Side-chain changes in a nanobody against an ABM domain-containing protein

The target is an ABM domain-containing protein from Actinomycetota: MSVMVILRFRGGADFGGRLQPAVDVLAAKPGFEGADVVQNLDEPDLWALVMRWKDVGSYRRALGGYESKVVVVPLLSEAVDEASAYDFPERVGENIPRAGG

The starting nanobody, numbered sequentially along its chain, is: DVQLVESGGGLVQPGGSLRLSCAASGFTDDVLLLGWFRQAPGKEREFIGAIIGGENIPYYEVSEKGRFTISRDNSKNTLYLQMNSLRPEDTAVYYCAALTIDLRSALRKYWGQGTLVTVSS

Co-folded model of the target and the binder:
């Protein structure tokens, strides 16, 4: 089962459209498994980008390319300041980055 | 520990200029972005722009018609915001911020304490 990245944003009614170019860039990267752009039912200015990735490494590598740095990283900097990477409880200790190759 | 310390804020007349500085230190993770945000009274925090990645790619979110310029002095590990032709609506607390990513893909955001810029006659 994949890791989940949940990012929340404050933005107006068209904010979801600002997220789509970032989703499009990330969707082309190895390990991407899906994304949903959703809106809070009680707070219409609160949005979430919910992503699924094969593992933490694939997500990290997806942020490293030039296109991601220009299109995705600026939007990530606008997210609500909170931890965003999640996994199932039984797997949390297994997402340890590997040294070198 | 990561530290971001802003300076250079103050009271300035409309049409004036200020140069804000952010001394950045203590990073042990990859820095994806080092940038400026501002928060005017009663408004949400607004992204101004940043230097992105190790390639030092400038990025600007807020269009100020070329009034603001972001630069970085890597030898001093200092980020700058040059603000020209200041207007009363530029009055805000200006924050330096960093976005980092560790080997576990945890994103962390770090904020300075902010520096106040007041534009009034």
């Amino acid at each position: 089962m994949s890791v989940m990245v949940i990012l929340r944003f404050r933005g107006g009614a068209d904010f979801g459209g600002r997220l789509q170019p970032a989703v499009d860039v990330l969707a082309a990267k190895p390990g991407f498994e899906g994304a949903d752009v959703v809106q809070n039912l009680d707070e219409p200015d609160l949005w979430a980008l919910v992503m699924r990735w094969k593992d933490v490494g694939s997500y990290r590598r997806a942020l490293g390319g030039y296109e991601s740095k220009v299109v995705v990283v600026p939007l990530l900097s606008e997210a609500v300041d909170e931890a965003s990477a999640y996994d199932f409880p039984e797997r949390v200790g297994e997402n340890i980055p590997r040294a070198g190759g | 520990d990561v530290q971001l310390v802003e300076s250079g804020g103050g009271l300035v007349q409309p049409g004036g200029s200020l140069r804000l500085s952010c001394a950045a230190s203590g990073f042990t993770d990859d820095v994806l972005l080092l940038g400026w945000f501002r928060q005017a009274p009663g408004k949400e925090r607004e992204f101004i722009g940043a230097i992105i990645g190790g390639e030092n790619i400038p990025y600007y979110e807020v269009s100020e018609k070329g009034r603001f310029t972001i630069s970085r002095d890597n030898s001093k590990n200092t980020l700058y915001l040059q603000m020209n032709s200041l207007r009363p609506e530029d009055t805000a607390v200006y924050y330096c911020a960093a976005l980092t990513i560790d080997l576990r893909s945890a994103l962390r955001k770090y904020w300075g304490q902010g520096t106040l810029v007041t534009v009034s006659s």

All structures and outcomes here are computed rather than measured, so the effects are plausible predictions that remain unverified.

What happens when S105W puts a large aromatic side chain into the binder's CDR3? Predicted binding is reduced relative to the starting design, our first reference. The serine hydrogen-bonds to the backbone of target V56 and nestles against target V56, Y59 and R60. With tryptophan, the nanobody cannot be placed reliably on the target, possibly because the ring needs more room than this helical surface offers.

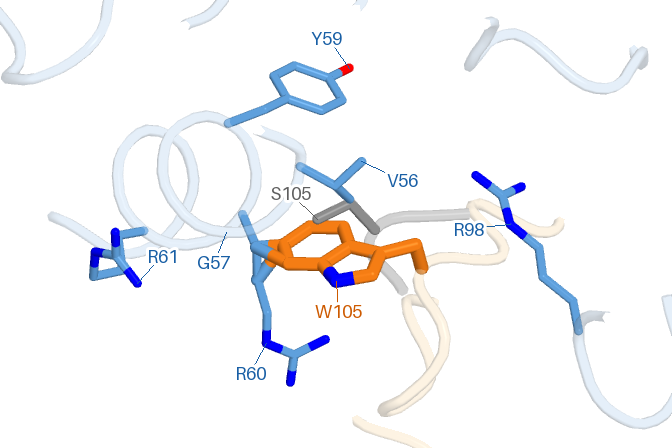
S105W beside target V56, Y59 and R60, with the old side chain gray, the new one orange and target residues blue. Throughout, dashed lines are the polar contacts of just the one model drawn; the text follows the consensus of the predictions, so the two can differ.

How do two arginines fare, E55R + S105R, in CDR2 and CDR3? This variant is predicted to bind more weakly. Binder E55 forms a salt bridge with target K69, which arginine would be expected to repel, and position 105 again trades a small side chain for a big one. No dependable complex emerges, and either change could be responsible.

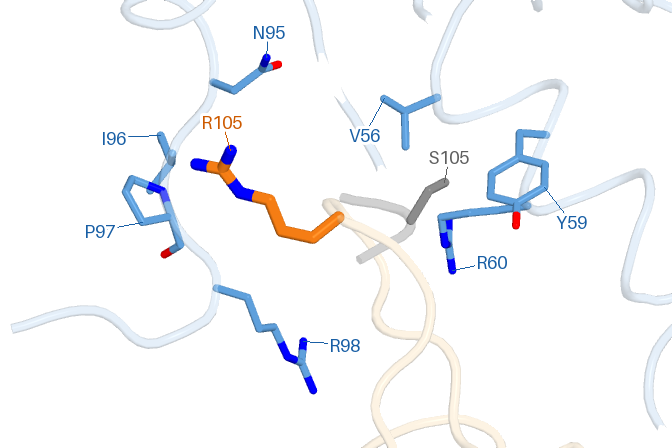
S105R with target V56, Y59, R60 and P97.

Does I57M, in CDR2, make a difference? Predicted binding is essentially unchanged, and the reference keeps its isoleucine. Both side chains rest against target Y66, suggesting that this ring accepts a branched or an unbranched hydrophobic partner about equally well.

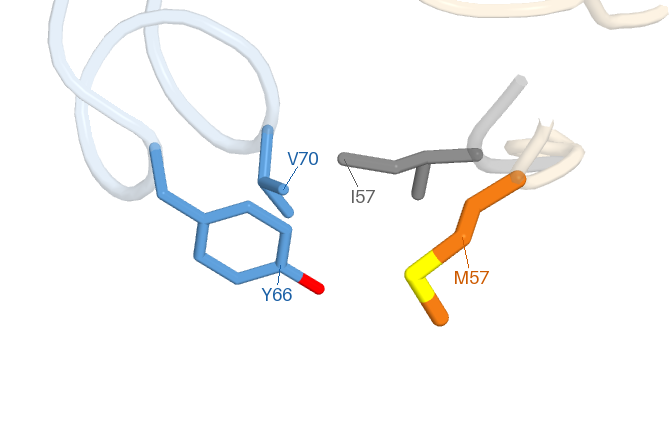
I57M near target Y66 and V70.

What about K109Y, which exchanges a charged CDR3 side chain for an aromatic one? Predicted affinity decreases. The lysine hydrogen-bonds to the backbone of target S77 and A79 and lies against target D81. The variant's position on the target is uncertain, but a rigid ring with a single hydroxyl is probably a poor substitute for a flexible chain whose amine can serve several backbone carbonyls.

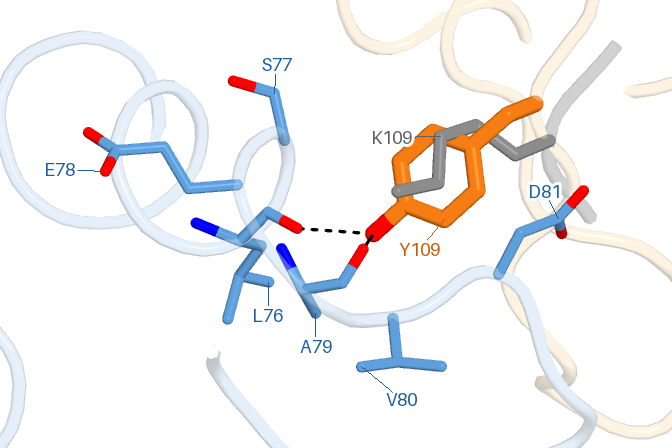
K109Y alongside target S77, A79 and D81.

Suppose L33F enlarges a hydrophobic residue in CDR1: what follows? The change is predicted to be damaging. Leucine sits against V73 and S77 on a helical stretch of the target. Phenylalanine is also nonpolar, so its size or flat shape may be at fault, although the modelled complex is too uncertain to show this.

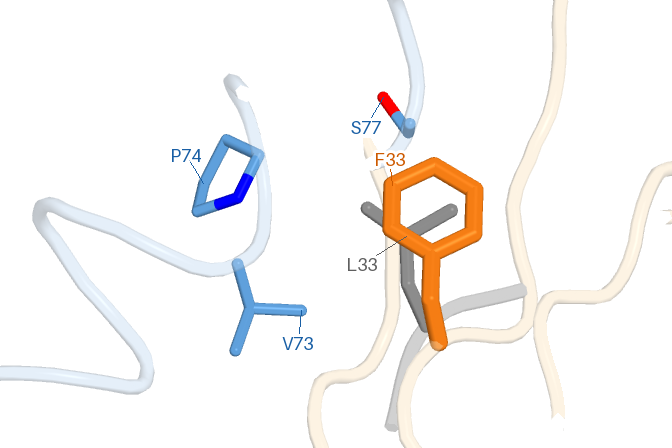
L33F next to target V73, P74 and S77.

What if CDR1 gains a ring and CDR2 gives one up, with L32F + Y59T? Binding is predicted to weaken. In the reference, binder L32 only grazes target L63 and V73, while binder Y59 leans on target P74. The variant has no trustworthy binding arrangement. Crowding at 32 and loss of the tyrosine-proline contact are both possible causes, and this pair cannot separate them.

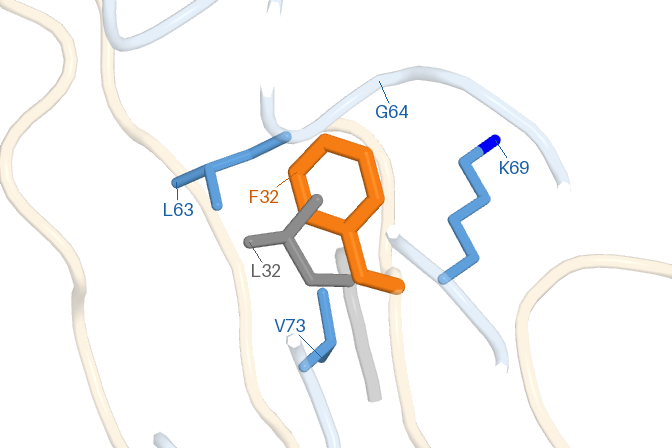
L32F among target L63, K69 and V73.

What does A106N do by adding an amide to CDR3? Predicted binding is greatly improved, and this variant becomes the reference. Alanine has no consistent contact with the target. Asparagine reaches a target loop, fitting against A83 and A85 and hydrogen-bonding to the backbone of S84 and A85. Binder L107 also gains contact with target L76. An amide can both donate and accept hydrogen bonds, which probably suits this exposed backbone.

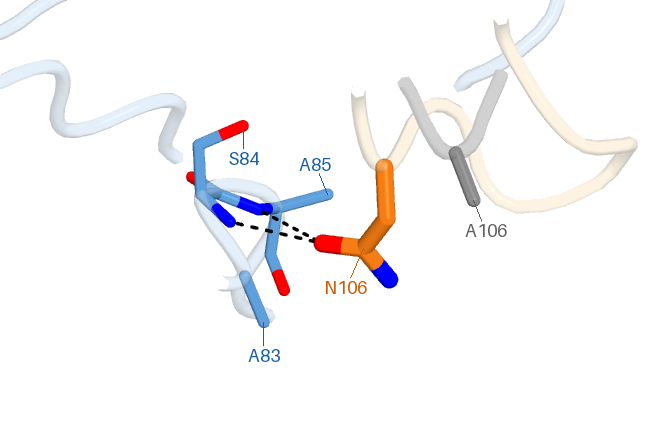
A106N beside target A83, S84 and A85.

With that asparagine in place, what comes of removing a CDR3 charge through D102N? Predicted affinity increases, and the reference now carries both changes. Either residue makes a hydrogen bond to target R60 through its own backbone, so the contacts do not explain the gain. Notice that an acid need not be the preferred choice merely because an arginine is nearby.

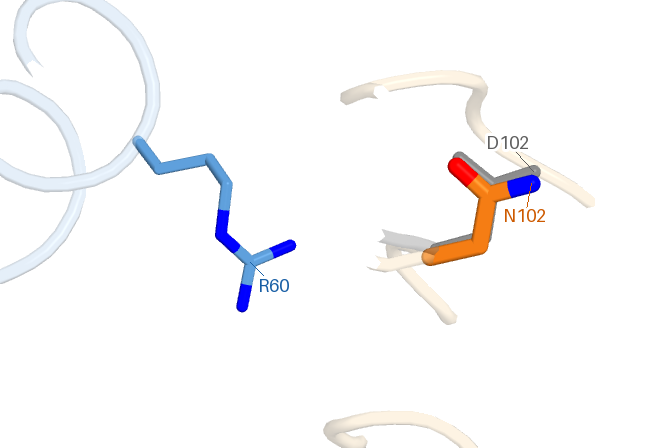
D102N with target R60.

How does moving a positive charge along CDR3, by R104M + L107K, turn out? The pair is predicted to be damaging. Binder R104 hydrogen-bonds to the backbone of target V92, whereas methionine merely brushes target V56 and A85. At 107, lysine exchanges leucine's contact with target L76 for contacts with target L7 and S84 and hydrogen bonds to the backbone of target V80 and E82. Meanwhile binder K109 loses its bond to target A79 and its contact with target D81. The losses apparently outweigh the new bonds, though neither change can be blamed alone.

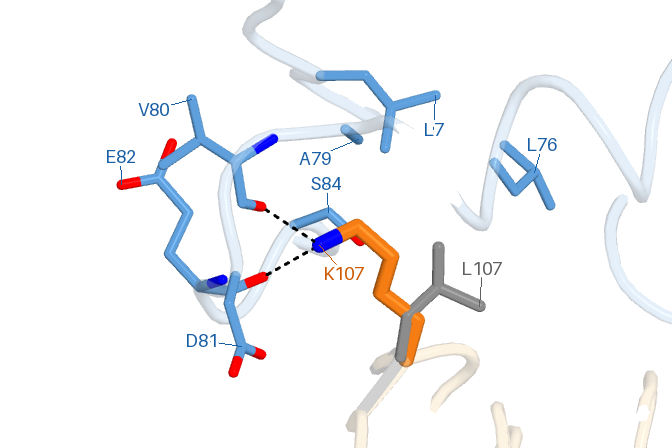
L107K amid target L7, L76, V80, E82 and S84.

And if position 107 alone is changed, staying hydrophobic with L107V? Predicted binding is reduced. The shorter valine gives up target L76 and only skims target E82 and S84. Since lysine also loses that contact, a reasonable inference is that this position needs both nonpolar character and sufficient reach.

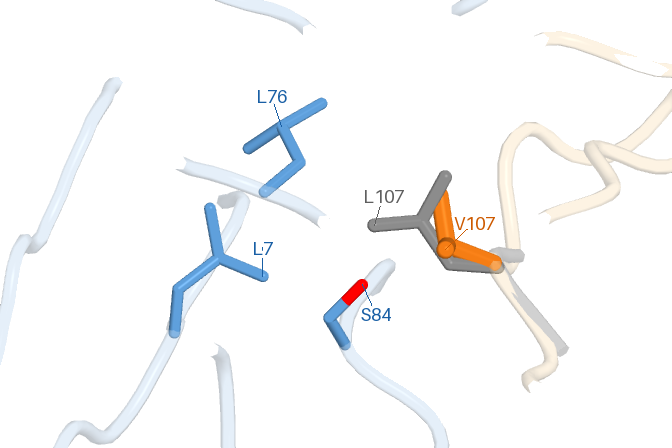
L107V near target L7, L76 and S84.

What should we expect from L33R + R108Y, in CDR1 and CDR3? Predicted affinity decreases sharply. Binder L33 lies against target V73 and S77, while binder R108 has only a glancing contact with target D81. The variant yields no reliable complex. A long, charged side chain in leucine's place is a plausible cause, but the tyrosine may contribute too.

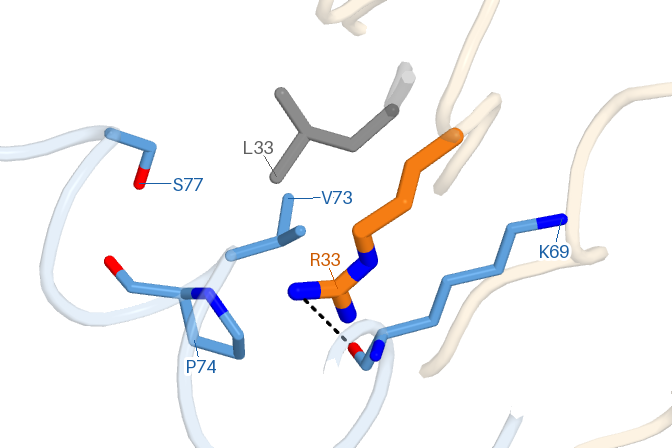
L33R with target K69, V73, P74 and S77.

How much does it matter if that leucine becomes its isomer, in L33I? The variant is predicted to bind far more weakly. Isoleucine keeps target V73 but touches target P74 in place of S77. Elsewhere, binder Y59 gains target V70, while binder F47 loses target E78 and binder I52 loses target V73 and P74. Moving the branch nearer the backbone seems enough to alter how the surrounding residues meet the target.

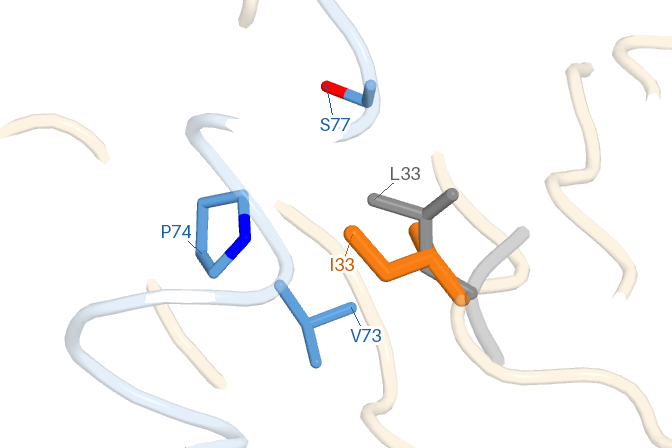
L33I beside target V73, P74 and S77.

Back in CDR3, what is the effect of a nonpolar side chain at 106, with N106M? It is predicted to be severely damaging. Methionine still touches target A83, but the contact with target A85 and the hydrogen bonds to the loop backbone disappear. Binder I57 also parts from target K69, and binder R104 loses its bond to target V92. This supports the idea that asparagine contributes through its polar amide more than through bulk.

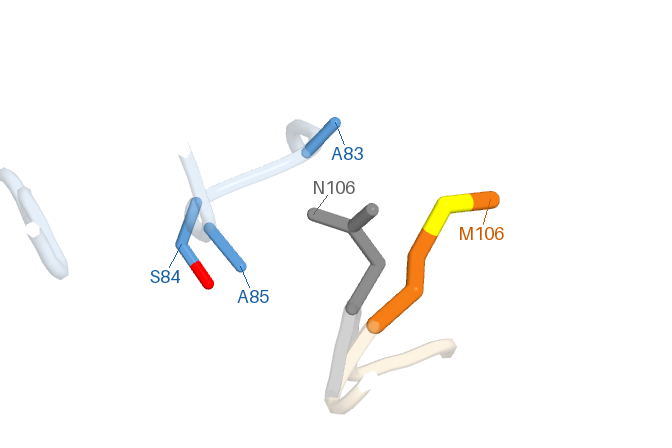
N106M alongside target A83, S84 and A85.

Where does L33K, with its flexible chain and terminal amine, leave CDR1? Predicted binding is greatly reduced. Lysine preserves leucine's contacts with target V73 and S77 and even adds a hydrogen bond to S77. However, binder F47, I52 and I57 lose their respective contacts with target E78, P74 and K69. The extra bond probably cannot repay the cost of accommodating a charge and disturbing the neighbours.

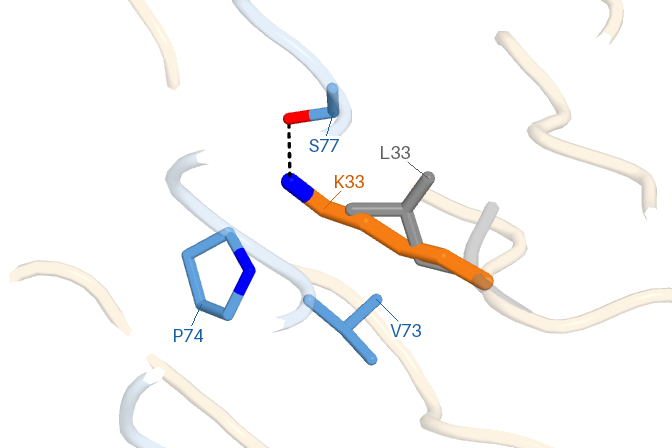
L33K next to target V73, P74 and S77.

What happens one residue earlier, with L32Y? Predicted affinity falls steeply. Where leucine lightly touches target L63 and V73, tyrosine presses against L63 and hydrogen-bonds to the backbone of target R60. Binder K109 also gains packing against target S77. Yet binder F47 separates from target E78, and binder I52 from target V73 and P74. The larger residue may win its local contacts at the expense of the wider fit.

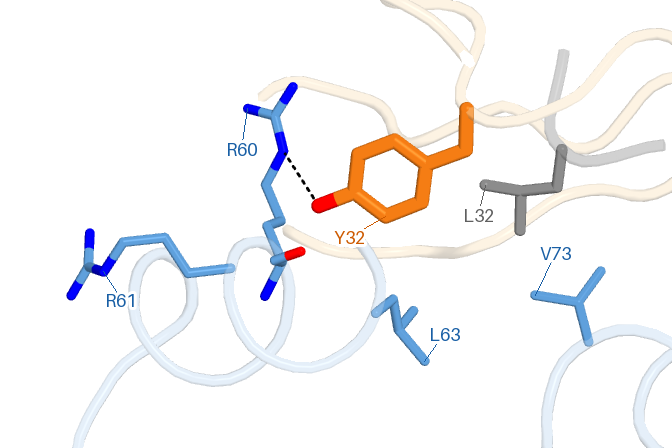
L32Y among target R60, L63 and V73.

How does the design respond to E55R + N106D, a charge reversal in CDR2 with a new acid in CDR3? It is predicted to bind much more weakly. Position 55 loses its salt bridge to target K69 and is left just brushing target Y66. Aspartate at 106 keeps target A83 and the bonds to the loop backbone, but no longer packs against target A85. Binder I57 loses target K69, and binder S105 loses both its bond and its packing with target V56. Neither change is tested alone, so their shares are unknown.

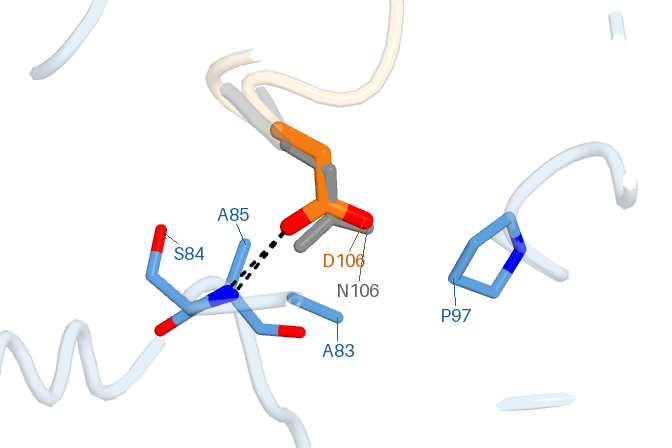
N106D with target A83, S84, A85 and P97.

What results from trimming one CDR2 residue and adding an acid nearby, in I52V + G54E? The pair is predicted to be advantageous, and both changes join the reference. Valine retains isoleucine's contacts with target K69 and V73 but drops target P74. Position 54 has no persistent target contact as either glycine or glutamate. These contacts leave the improvement unexplained, and it cannot be assigned to one change.

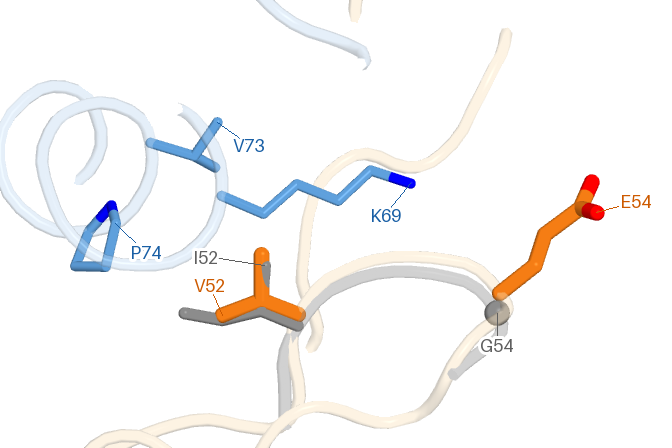
I52V + G54E shown with target K69, V73 and P74.

What does Y59R do, putting a charged side chain in place of the binder's CDR2 tyrosine? Predicted binding is reduced, so tyrosine stays. Arginine maintains contact with target P74, and also touches target V70 and hydrogen-bonds to its backbone. Binder L33 gains target V73. In the binder's framework, however, F47 loses target P74 and E61 loses its salt bridge to target R18, which may cost more than the new contacts return.

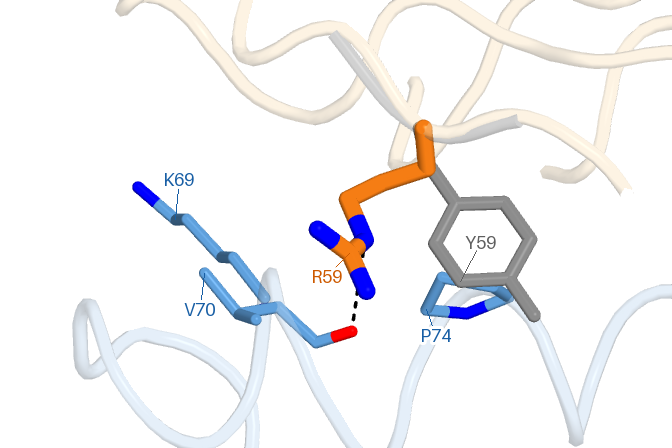
Y59R near target K69, V70 and P74.

The best design overall carries I52V + G54E + D102N + A106N and is predicted to bind far more tightly than the start, with a confidently modelled interface: DVQLVESGGGLVQPGGSLRLSCAASGFTDDVLLLGWFRQAPGKEREFIGAIVGEENIPYYEVSEKGRFTISRDNSKNTLYLQMNSLRPEDTAVYYCAALTINLRSNLRKYWGQGTLVTVSS

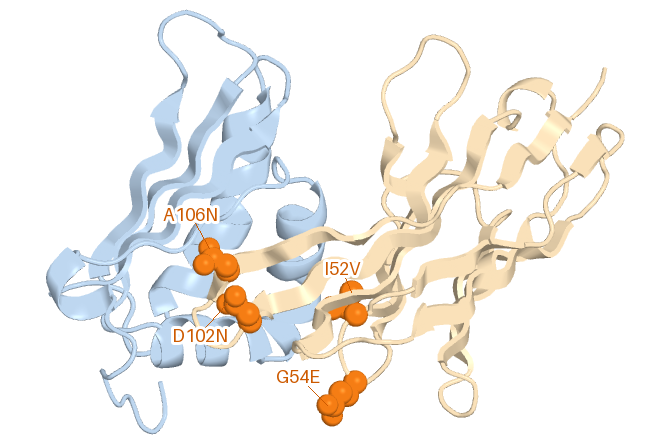
The whole final complex, with the target pale blue, the binder pale orange and the side chains that differ from the start as orange spheres.

What, then, does this target want from a binder? In CDR3, the predictions favor side chains that hydrogen-bond to its backbone: asparagine at 106 for target S84 and A85, a small serine at 105 for target V56, and lysine at 109 for target S77 and A79. They also prefer leucine at 107, reaching target L76, and asparagine over aspartate at 102.

Along the helical surface from target Y66 to E78, they favor closely fitted hydrophobic and aromatic residues. Binder position 33 prefers leucine to every alternative tried, while 57 accepts isoleucine or methionine. The best design also keeps L32, F47 and Y59, with V52 and E54 supported only as a pair. Its D30, E55 and E61 form modelled salt bridges to target R60, K69 and R18, although none of these acids is changed in isolation.

The predictions argue against bulky rings at binder positions 32, 33, 105 and 109, positive charge at 33 or 59, altered branching at 33, methionine at 106 and a shorter side chain at 107. An added hydrogen bond appears most useful when the rest of the interface stays in place.